A proline, with its rigid ring and no backbone NH, sits in the loop joining a helix to a strand in our target, the phosphonate C-P lyase system protein PhnG from Bacillota. The binder is an antibody Fv, and its residues are always labelled heavy or light and numbered sequentially along each chain. All structures and binding effects here come from computer models, not measurements.

Target: MQRKRRTTILVKSGKQLAKLFAGEIIQNYPVVTVQEPQNGLIMIKMRESAQNKLFYLGEVFVTECKVQVGNVLGVGIIQDDQPEMAYYLALIDAAYNADLAETKRWEAMLTEEENRIMAREAQERFTLLKTTVNFETMDVLGGATN

Starting design: VH: QVQLQQSGPGLVKPSGTLSLTCAVSGASISSGSWWSWVRQSPGRGLEWIGGILNSEFIYYSPSLKSRVTMSVDQPKNQFSLHLTSVTAADTAVYYCARIYQSLGYWGQGTLVTVSS VL: DIQLTQSPSSLSVSVGDRVTITCRASQAIFLNLAWYQQKPGKAPKLLLYAADNLASGVPSRFSGSGSGTDFTLTISSLQPEDFATYYCQHTDGIAFFGGGTKVEIK

Predicted complex (target, then binder):
């Protein structure tokens, strides 16, 4: 699973799945922190659609952590001041970079969590849409009776 | 099943060298685990001495770093501890262990006494 | 260097009691904490790893909690075989042990 996709799942899931994966790595492999979680700024770039040019819009406050699992480096980066999550993401990144056996089992767990996230987000959109329709229906009826 | 069997002398003279060996069966010492030495002296509890990863990376406790060396004999599937310039303060039960794995395997322990 | 402070240093308790032992790290160690049980004349036995995961074969009456600097080992209902000394350990690169907590029969 691509880094961007798995990181999105882990962030949207909260800390629990990342903590579970990080815990497996800590228990089964030697871990050394190369760079403690520390704050930084990342430049935001946007591509202008007509000419595909990059524009700088600002900076995002992030937490970055670097670890080694065995001899393999992992990097965790997350928005805002989140040192624990940056650490977990670094461990998970190192595990994928090392192609550890645990990552194969994680694929099914990540896919299942992705499905739960998508279902939750679809329900939230449905509830918002139903509320909008009910508001317009009520406003029309309420306008006639108000 | 992983088993750790310790060997080495239980009596060492002051200023001498403490030397212990841990023989591992049921797992390869190069299998991606931390192979460690830990000691326990009366009134001090457990003290980690050092660990070896994959027969390559060795980490020592900062307080013992100047006096300790560890080594691996891969053909024999063994790892060893050498602590130099010993004093009575080094009298302890010494354990070898694989302590960063979910099951945690420990050797039987060796009481090493530093005495003239 | 990371220092681990266990409290209490000893407990006098009865079978069936709920037992709580704490371990405080001098700086944030996230999940990098393990718990060990040691009986007299025997090597330590791993109970919990990564703060709250039970090691294989450890009864469910043992549980762990905490992250960062403050960690807790809980025995929900003490059994006769649980009288022992308990140690916490930092597990990132260099390993350090807490001072231990002796759990004794009242």
């Amino acid at each position: 699973m691509q880094r961007k996709r798995r990181t999105t799942i882990l962030v949207k899931s909260g800390k629990q799945l990342a903590k579970l994966f990080a815990g497996e790595i800590i228990q089964n492999y030697p871990v050394v922190t190369v760079q403690e979680p520390q704050n930084g700024l990342i430049m935001i770039k946007m591509r202008e659609s007509a000419q595909n040019k990059l524009f700088y819009l600002g900076e995002v406050f992030v937490t970055e952590c670097k670890v080694q699992v065995g001899n393999v480096l992992g990097v965790g980066i997350i928005q805002d001041d989140q040192p624990e999550m940056a650490y977990y993401l670094a461990l998970i990144d190192a595990a994928y970079n090392a192609d550890l056996a645990e990552t194969k089992r994680w694929e099914a767990m990540l896919t299942e969590e992705e499905n739960r996230i998508m279902a939750r987000e679809a329900q939230e959109r449905f509830t918002l849409l139903k509320t909008t329709v009910n508001f317009e229906t009520m406003d029309v009826l309420g306008g006639a009776t108000n | 099943q992983v088993q750790l069997q310790q060997s080495g002398p239980g009596l060492v003279k002051p200023s001498g060298t403490l030397s212990l060996t841990c023989a591992v069966s049921g797992a390869s010492i190069s299998s991606g685990s931390w192979w460690s030495w830990v000691r326990q002296s009366p009134g001090r509890g457990l003290e980690w001495i050092g660990g070896i990863l994959n027969s390559e990376f060795i980490y020592y406790s900062p307080s013992l770093k100047s006096r300790v060396t560890m080594s691996v004999d891969q053909p024999k599937n063994q790892f060893s501890l050498h602590l130099t310039s010993v004093t009575a303060a080094d009298t302890a039960v010494y354990y070898c262990a694989r302590i960063y794995q979910s099951l945690g395997y420990w050797g039987q322990g060796t009481l090493v006494t530093v005495s003239s | 260097d990371i220092q681990l402070t266990q409290s209490p240093s000893s407990l006098s308790v009865s079978v069936g009691d709920r037992v709580t032992i704490t371990c405080r790290a001098s700086q944030a160690i996230f999940l990098n904490l393990a718990w060990y049980q040691q009986k007299p004349g025997k090597a330590p036995k791993l109970l919990l790893y990564a703060a709250d995961n039970l090691a294989s074969g450890v009864p469910s009456r043992f549980s762990g909690s905490g992250s960062g600097t403050d960690f807790t080992l809980t025995i929900s209902s003490l059994q006769p075989e649980d009288f022992a000394t308990y140690y916490c350990q930092h597990t990132d690169g260099i390993a350090f042990f807490g001072g231990g907590t002796k759990v004794e029969i009242k």

The starting design has no reliable modelled position on the target.

## Candidate 1: heavy Gln101

How does heavy Gln101 to Asn, in CDR-H3, affect the bound state?

Prediction: It is essentially unaltered. The amide is kept on a shorter side chain, and neither version docks convincingly. The starting design stays.

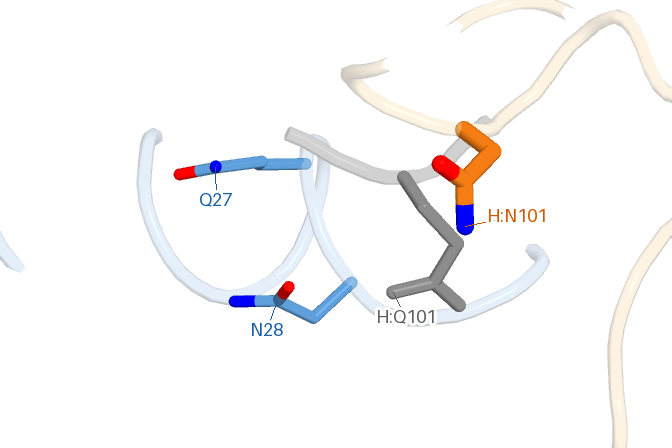
Heavy Gln101 to Asn with target Gln27 and Asn28, showing the old side chain in gray, the new in orange and target residues in blue. These views use one predicted model apiece and draw its polar contacts as dashes; the discussion ignores those that don't recur across predictions.

## Candidate 2: light Asp92

Would light Asp92 to Leu, in CDR-L3, help or hurt the interaction?

Prediction: Hurt. A charged side chain becomes hydrophobic, but with no dependable pose for either, contacts cannot explain the loss. We keep Asp.

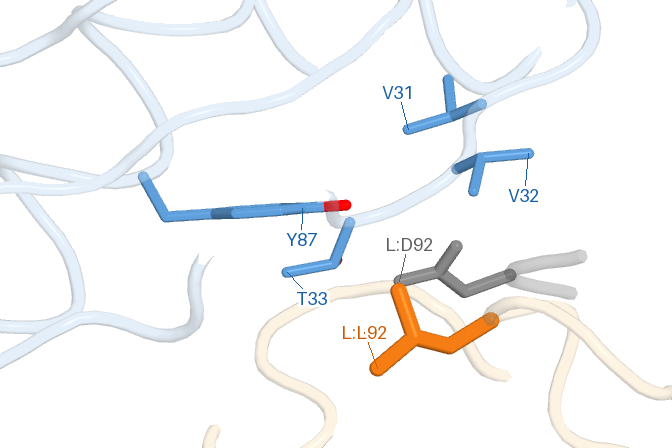
Light Asp92 to Leu with target Val31, Val32, Thr33 and Tyr87.

## Candidate 3: light Phe30

If light Phe30 to Thr, in CDR-L1, were the only difference, would binding remain the same?

Prediction: No, it would decrease. Losing the aromatic ring may remove useful packing surface, though both poses are too uncertain to tell. We keep Phe.

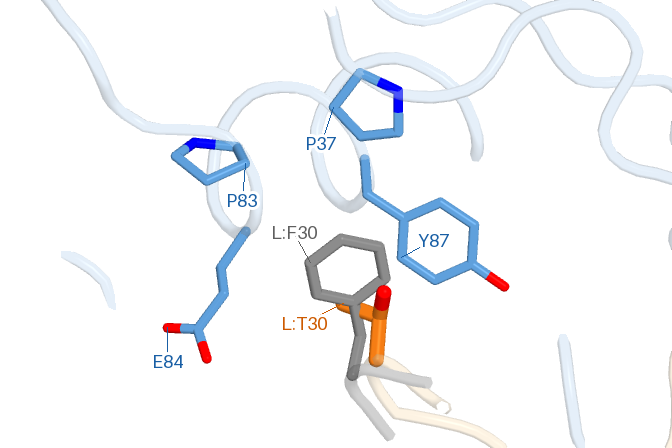
Light Phe30 to Thr with target Pro37, Pro83, Glu84 and Tyr87.

## Candidate 4: light Thr91

Up, down or flat: where does binding go after light Thr91 to Lys, in CDR-L3?

Prediction: Up. A credible pose appears, with the lysine grazing target Ile26 and Gln27. Its long, positive side chain may suit this end of the helix, where backbone carbonyls are available. This becomes the best design so far.

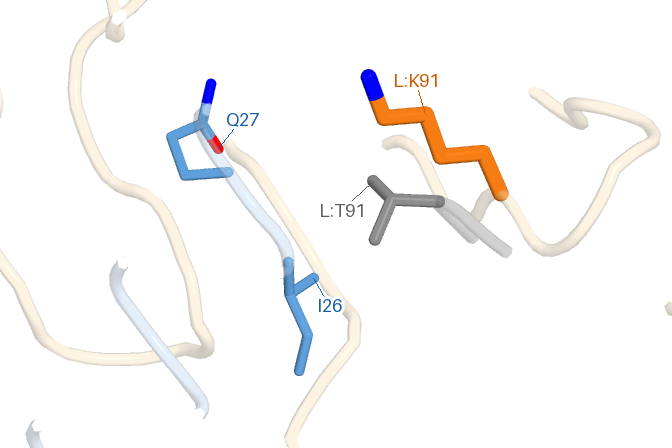
Light Thr91 to Lys with target Ile26 and Gln27.

## Candidate 5: light Asn32 and Tyr49

Do light Asn32 to Met, in CDR-L1, and light Tyr49 to Lys, in the framework, make the binder stick better?

Prediction: No, binding is far worse. Light Asn32 rests against target Ile26, and light Tyr49 covers target Gly23 and Gln27. With both replaced, the pose becomes unreliable. Glycine leaves a flat patch that plausibly suits a ring, but either substitution could be responsible. Neither is kept.

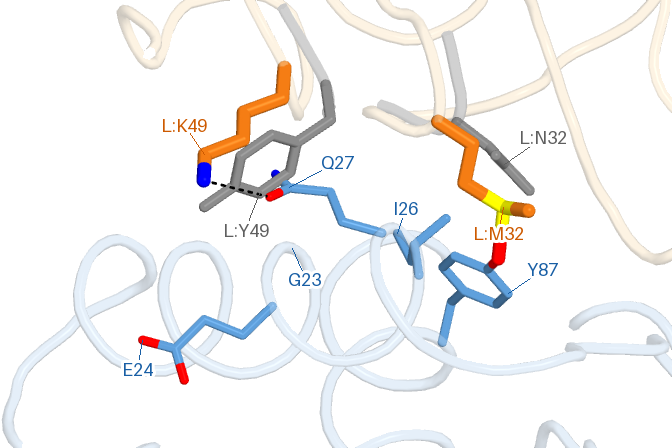
Light Asn32 to Met and Tyr49 to Lys with target Gly23, Glu24, Ile26, Gln27 and Tyr87.

## Candidate 6: heavy Tyr100

Should we expect heavy Tyr100 to Phe, in CDR-H3, to leave binding intact or change it?

Prediction: Leave it about intact. Tyrosine only brushes target Asn28, and phenylalanine brushes Asn28 and Glu102, so the hydroxyl seems to contribute little. Tyr stays.

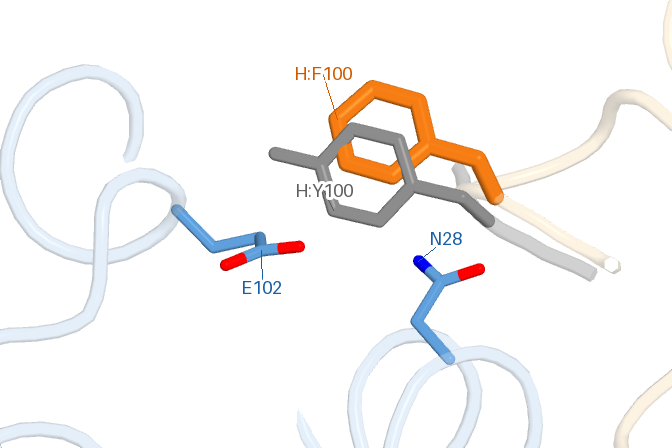
Heavy Tyr100 to Phe with target Asn28 and Glu102, the old binder laid onto the new pose.

## Candidate 7: light Asp92

What does light Asp92 to His do to the bound state?

Prediction: It is strongly destabilised. In the best design so far, the aspartate hydrogen-bonds to both the backbone and side chain of target Thr33, despite the nearby negative charge of Glu36. With histidine, no credible pose remains. A small hydrogen-bond acceptor may fit better here than a bulkier group, so Asp stays.

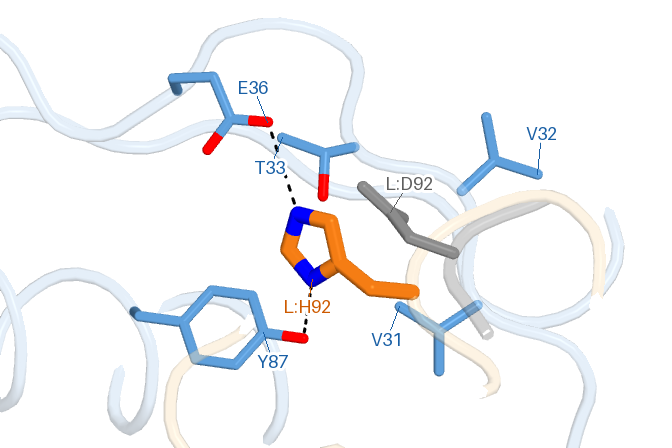
Light Asp92 to His with target Val31, Val32, Thr33, Glu36 and Tyr87.

## Candidate 8: light Leu31 and Asn32

Would light Leu31 to Phe and light Asn32 to Gly, both in CDR-L1, help or hurt?

Prediction: Hurt, badly. Light Leu31 lies against target Lys19 and Tyr88, and light Asn32 against Ile26, but the variant has no dependable placement. The ring may crowd the site, or glycine may remove packing and loosen the loop. Both are discarded.

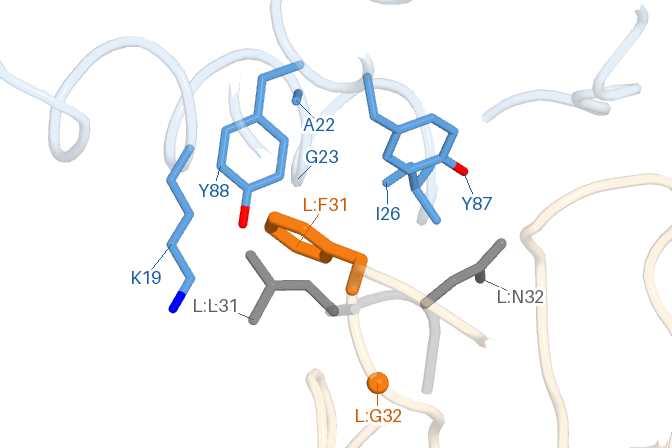
Light Leu31 to Phe and Asn32 to Gly with target Lys19, Ala22, Gly23, Ile26, Tyr87 and Tyr88.

## Candidate 9: light Leu31 and Tyr49

With light Leu31 to Tyr and light Tyr49 to Leu as the only differences, would binding stay the same?

Prediction: No, it would fall sharply. The swap disturbs two packing sites, one at target Lys19 and Tyr88 and the other at Gly23 and Gln27, and the pose is no longer trustworthy. Ring and aliphatic side chain may each suit their original place, though we cannot separate the effects. Neither substitution stays.

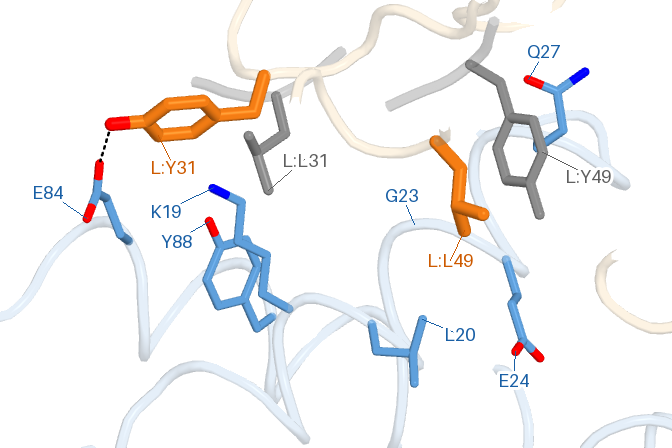
Light Leu31 to Tyr and Tyr49 to Leu with target Lys19, Leu20, Gly23, Glu24, Gln27, Glu84 and Tyr88.

## Candidate 10: heavy Phe57

Is binding up, down or flat after heavy Phe57 to Asn, in CDR-H2?

Prediction: Up. Phenylalanine merely leans on target Asn71, whereas asparagine hydrogen-bonds to it. This polar loop probably prefers an amide partner to a hydrophobic ring. Heavy Asn57 joins light Lys91 in the best design so far.

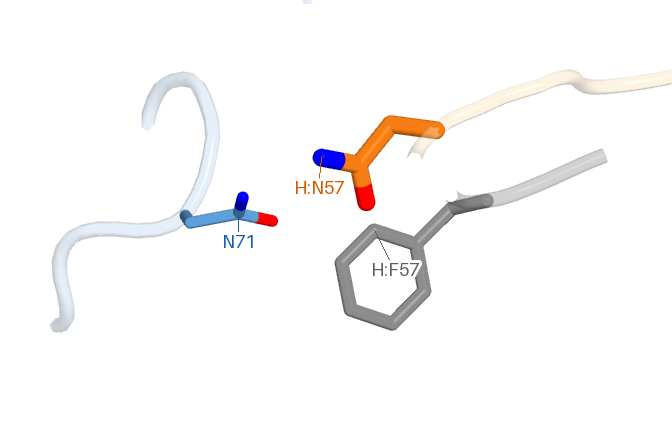
Heavy Phe57 to Asn with target Asn71.

## Candidate 11: heavy Gln101

In this background, does heavy Gln101 to Asn make the binder stick better?

Prediction: No, binding stays roughly where it is. A glancing contact with target Asn28 gives way to a backbone-to-backbone hydrogen bond with Gln27. A new bond in a model need not bring a net gain, and Gln stays.

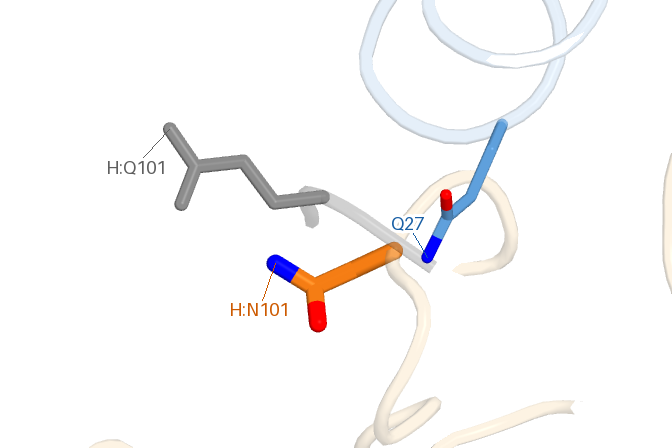
Heavy Gln101 to Asn with target Gln27, the old binder laid onto the new pose.

## Candidate 12: heavy Ser102 and light Leu31

Should heavy Ser102 to Asp, in CDR-H3, together with light Leu31 to Lys leave binding intact or change it?

Prediction: Change it, much for the worse. The serine skims target Gln27, while the leucine nestles against Lys19, Ile26 and Tyr88. The variant loses that defined pose. Lysine could be repelled by target Lys19, and aspartate by the carbonyls at the helix end, but neither is tested alone. Both are dropped.

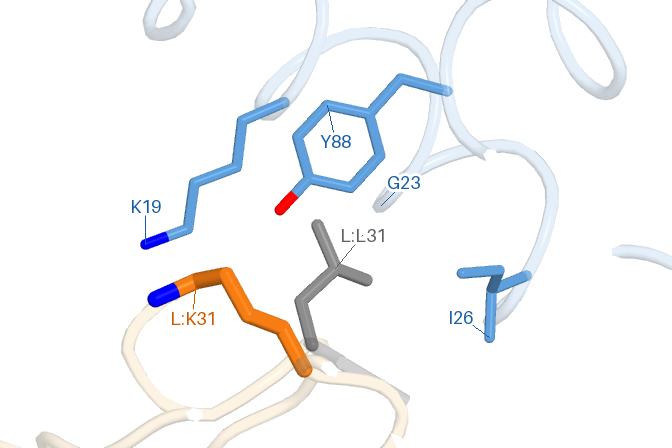
Light Leu31 to Lys with target Lys19, Gly23, Ile26 and Tyr88, the variant laid onto the earlier design's pose.

## Candidate 13: light Asp92

How would you characterise the effect of light Asp92 to Pro on the bound state?

Prediction: It is greatly destabilised. Aspartate contacts target Val32 and hydrogen-bonds to Thr33, while proline only skims Pro30, Val31 and Val32. Heavy Leu53 also loses target Gly70, and light Leu31 loses Ile26. Like leucine and histidine, proline lacks the small carboxylate, and it may also distort the loop. Asp stays.

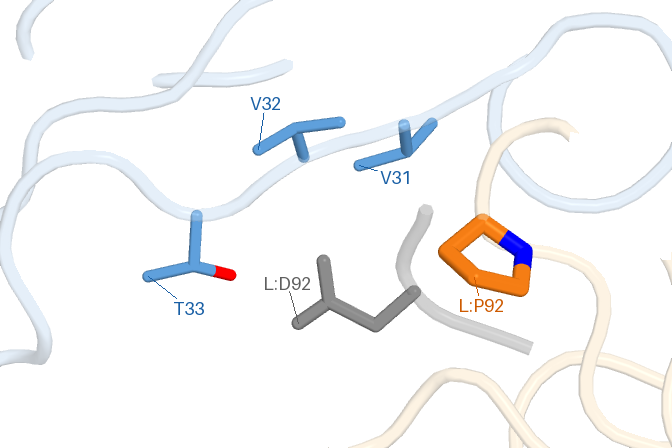
Light Asp92 to Pro with target Val31, Val32 and Thr33.

## Candidate 14: light Gly93

Would light Gly93 to Ala, in CDR-L3, help or hurt the interaction?

Prediction: Help. Both residues form a backbone-to-backbone hydrogen bond with target Val31, but the surroundings shift. Heavy Leu53 moves from target Gly70 to Tyr29, heavy Asn57 picks up Gly70, and heavy Tyr59 meets Pro30. Light Asp92 gives up its Val32 contact and its bond to the Thr33 backbone. The methyl group may steady the loop in a better-fitting shape. Ala is carried forward.

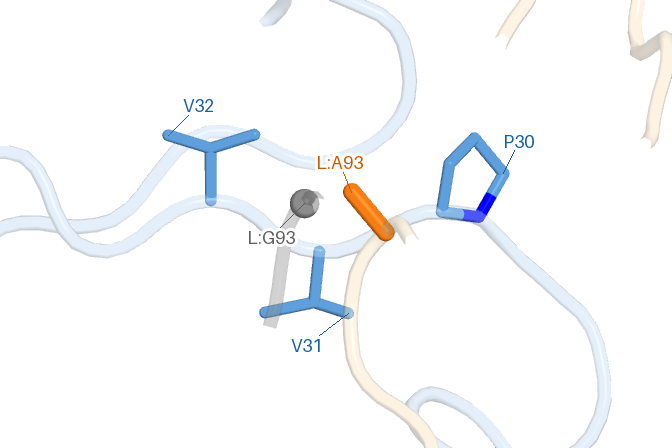
Light Gly93 to Ala with target Pro30, Val31 and Val32.

## Candidate 15: heavy Gly104 and light Leu31

If heavy Gly104 to Ala, in CDR-H3, and light Leu31 to Ile were the only differences, would binding remain the same?

Prediction: No, it would increase. Isoleucine keeps the contacts with target Lys19 and Tyr88 and regains one with Ile26, while light Asp92 now lies against target Val31. Heavy position 104 makes no persistent target contact in either form. Closer packing by isoleucine and a stiffer CDR-H3 are both plausible causes. Both substitutions are kept.

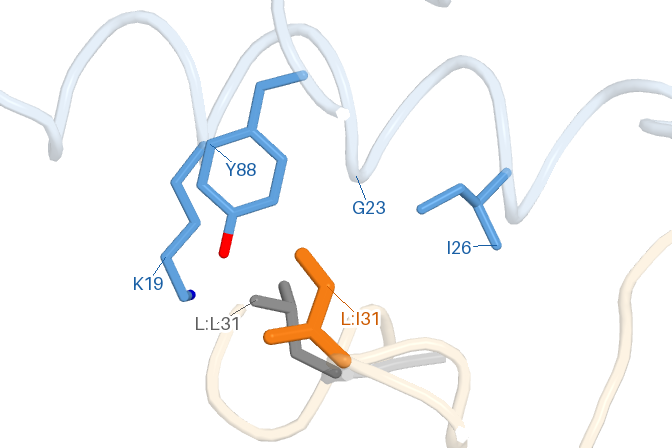
Light Leu31 to Ile with target Lys19, Gly23, Ile26 and Tyr88.

## The resulting design

Candidate 15 is the best overall, carrying heavy Asn57 and Ala104 with light Ile31, Lys91 and Ala93. Its modelled interface is well defined, and its predicted binding is far better than that of the start.

Final design: VH: QVQLQQSGPGLVKPSGTLSLTCAVSGASISSGSWWSWVRQSPGRGLEWIGGILNSENIYYSPSLKSRVTMSVDQPKNQFSLHLTSVTAADTAVYYCARIYQSLAYWGQGTLVTVSS VL: DIQLTQSPSSLSVSVGDRVTITCRASQAIFINLAWYQQKPGKAPKLLLYAADNLASGVPSRFSGSGSGTDFTLTISSLQPEDFATYYCQHKDAIAFFGGGTKVEIK

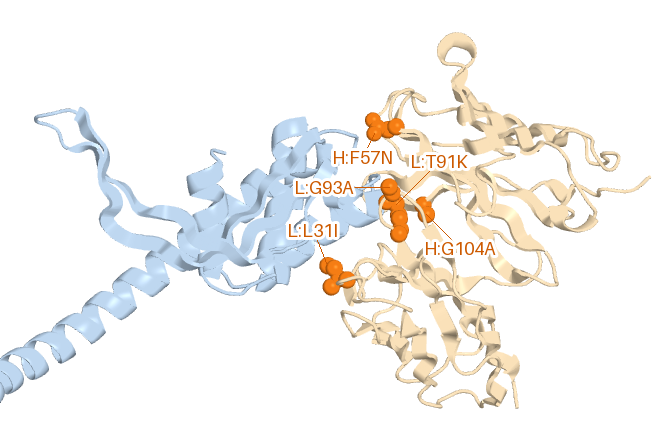
The final complex, with the target pale blue, the binder pale orange and side chains that differ from the start as orange spheres.

## What this target wants

Along the target helix, the predictions favor an aliphatic side chain at light 31, against Lys19, Ile26 and Tyr88, and a ring at light 49, over Gly23, Glu24 and Gln27. Light Asp52 forms a salt bridge with target Lys19. Light Asn32 hydrogen-bonds to target Tyr87, and the light Phe30 ring lies against Pro37, Glu84 and Tyr87.

At the helix end and the strand beyond, they favor hydrogen bonds. Light Lys91 reaches the backbone of target Ile26 and Tyr29, heavy Ser102 bonds to Asn28, and the backbones of light Asp92 and Ala93 pair with Val31. Target Pro30 is surrounded by heavy Trp34, Leu53 and Tyr59, though these are never varied. The target's Gly70 and Asn71 loop suits a small amide at heavy 57.

The predictions argue against Leu, His or Pro at light 92 and Thr at light 30. Rings or lysine at light 31, replacements of light Asn32 or Tyr49, and Asp at heavy 102 also look risky, although that evidence comes only from paired substitutions. The conservative changes at heavy 100 and 101 make little predicted difference.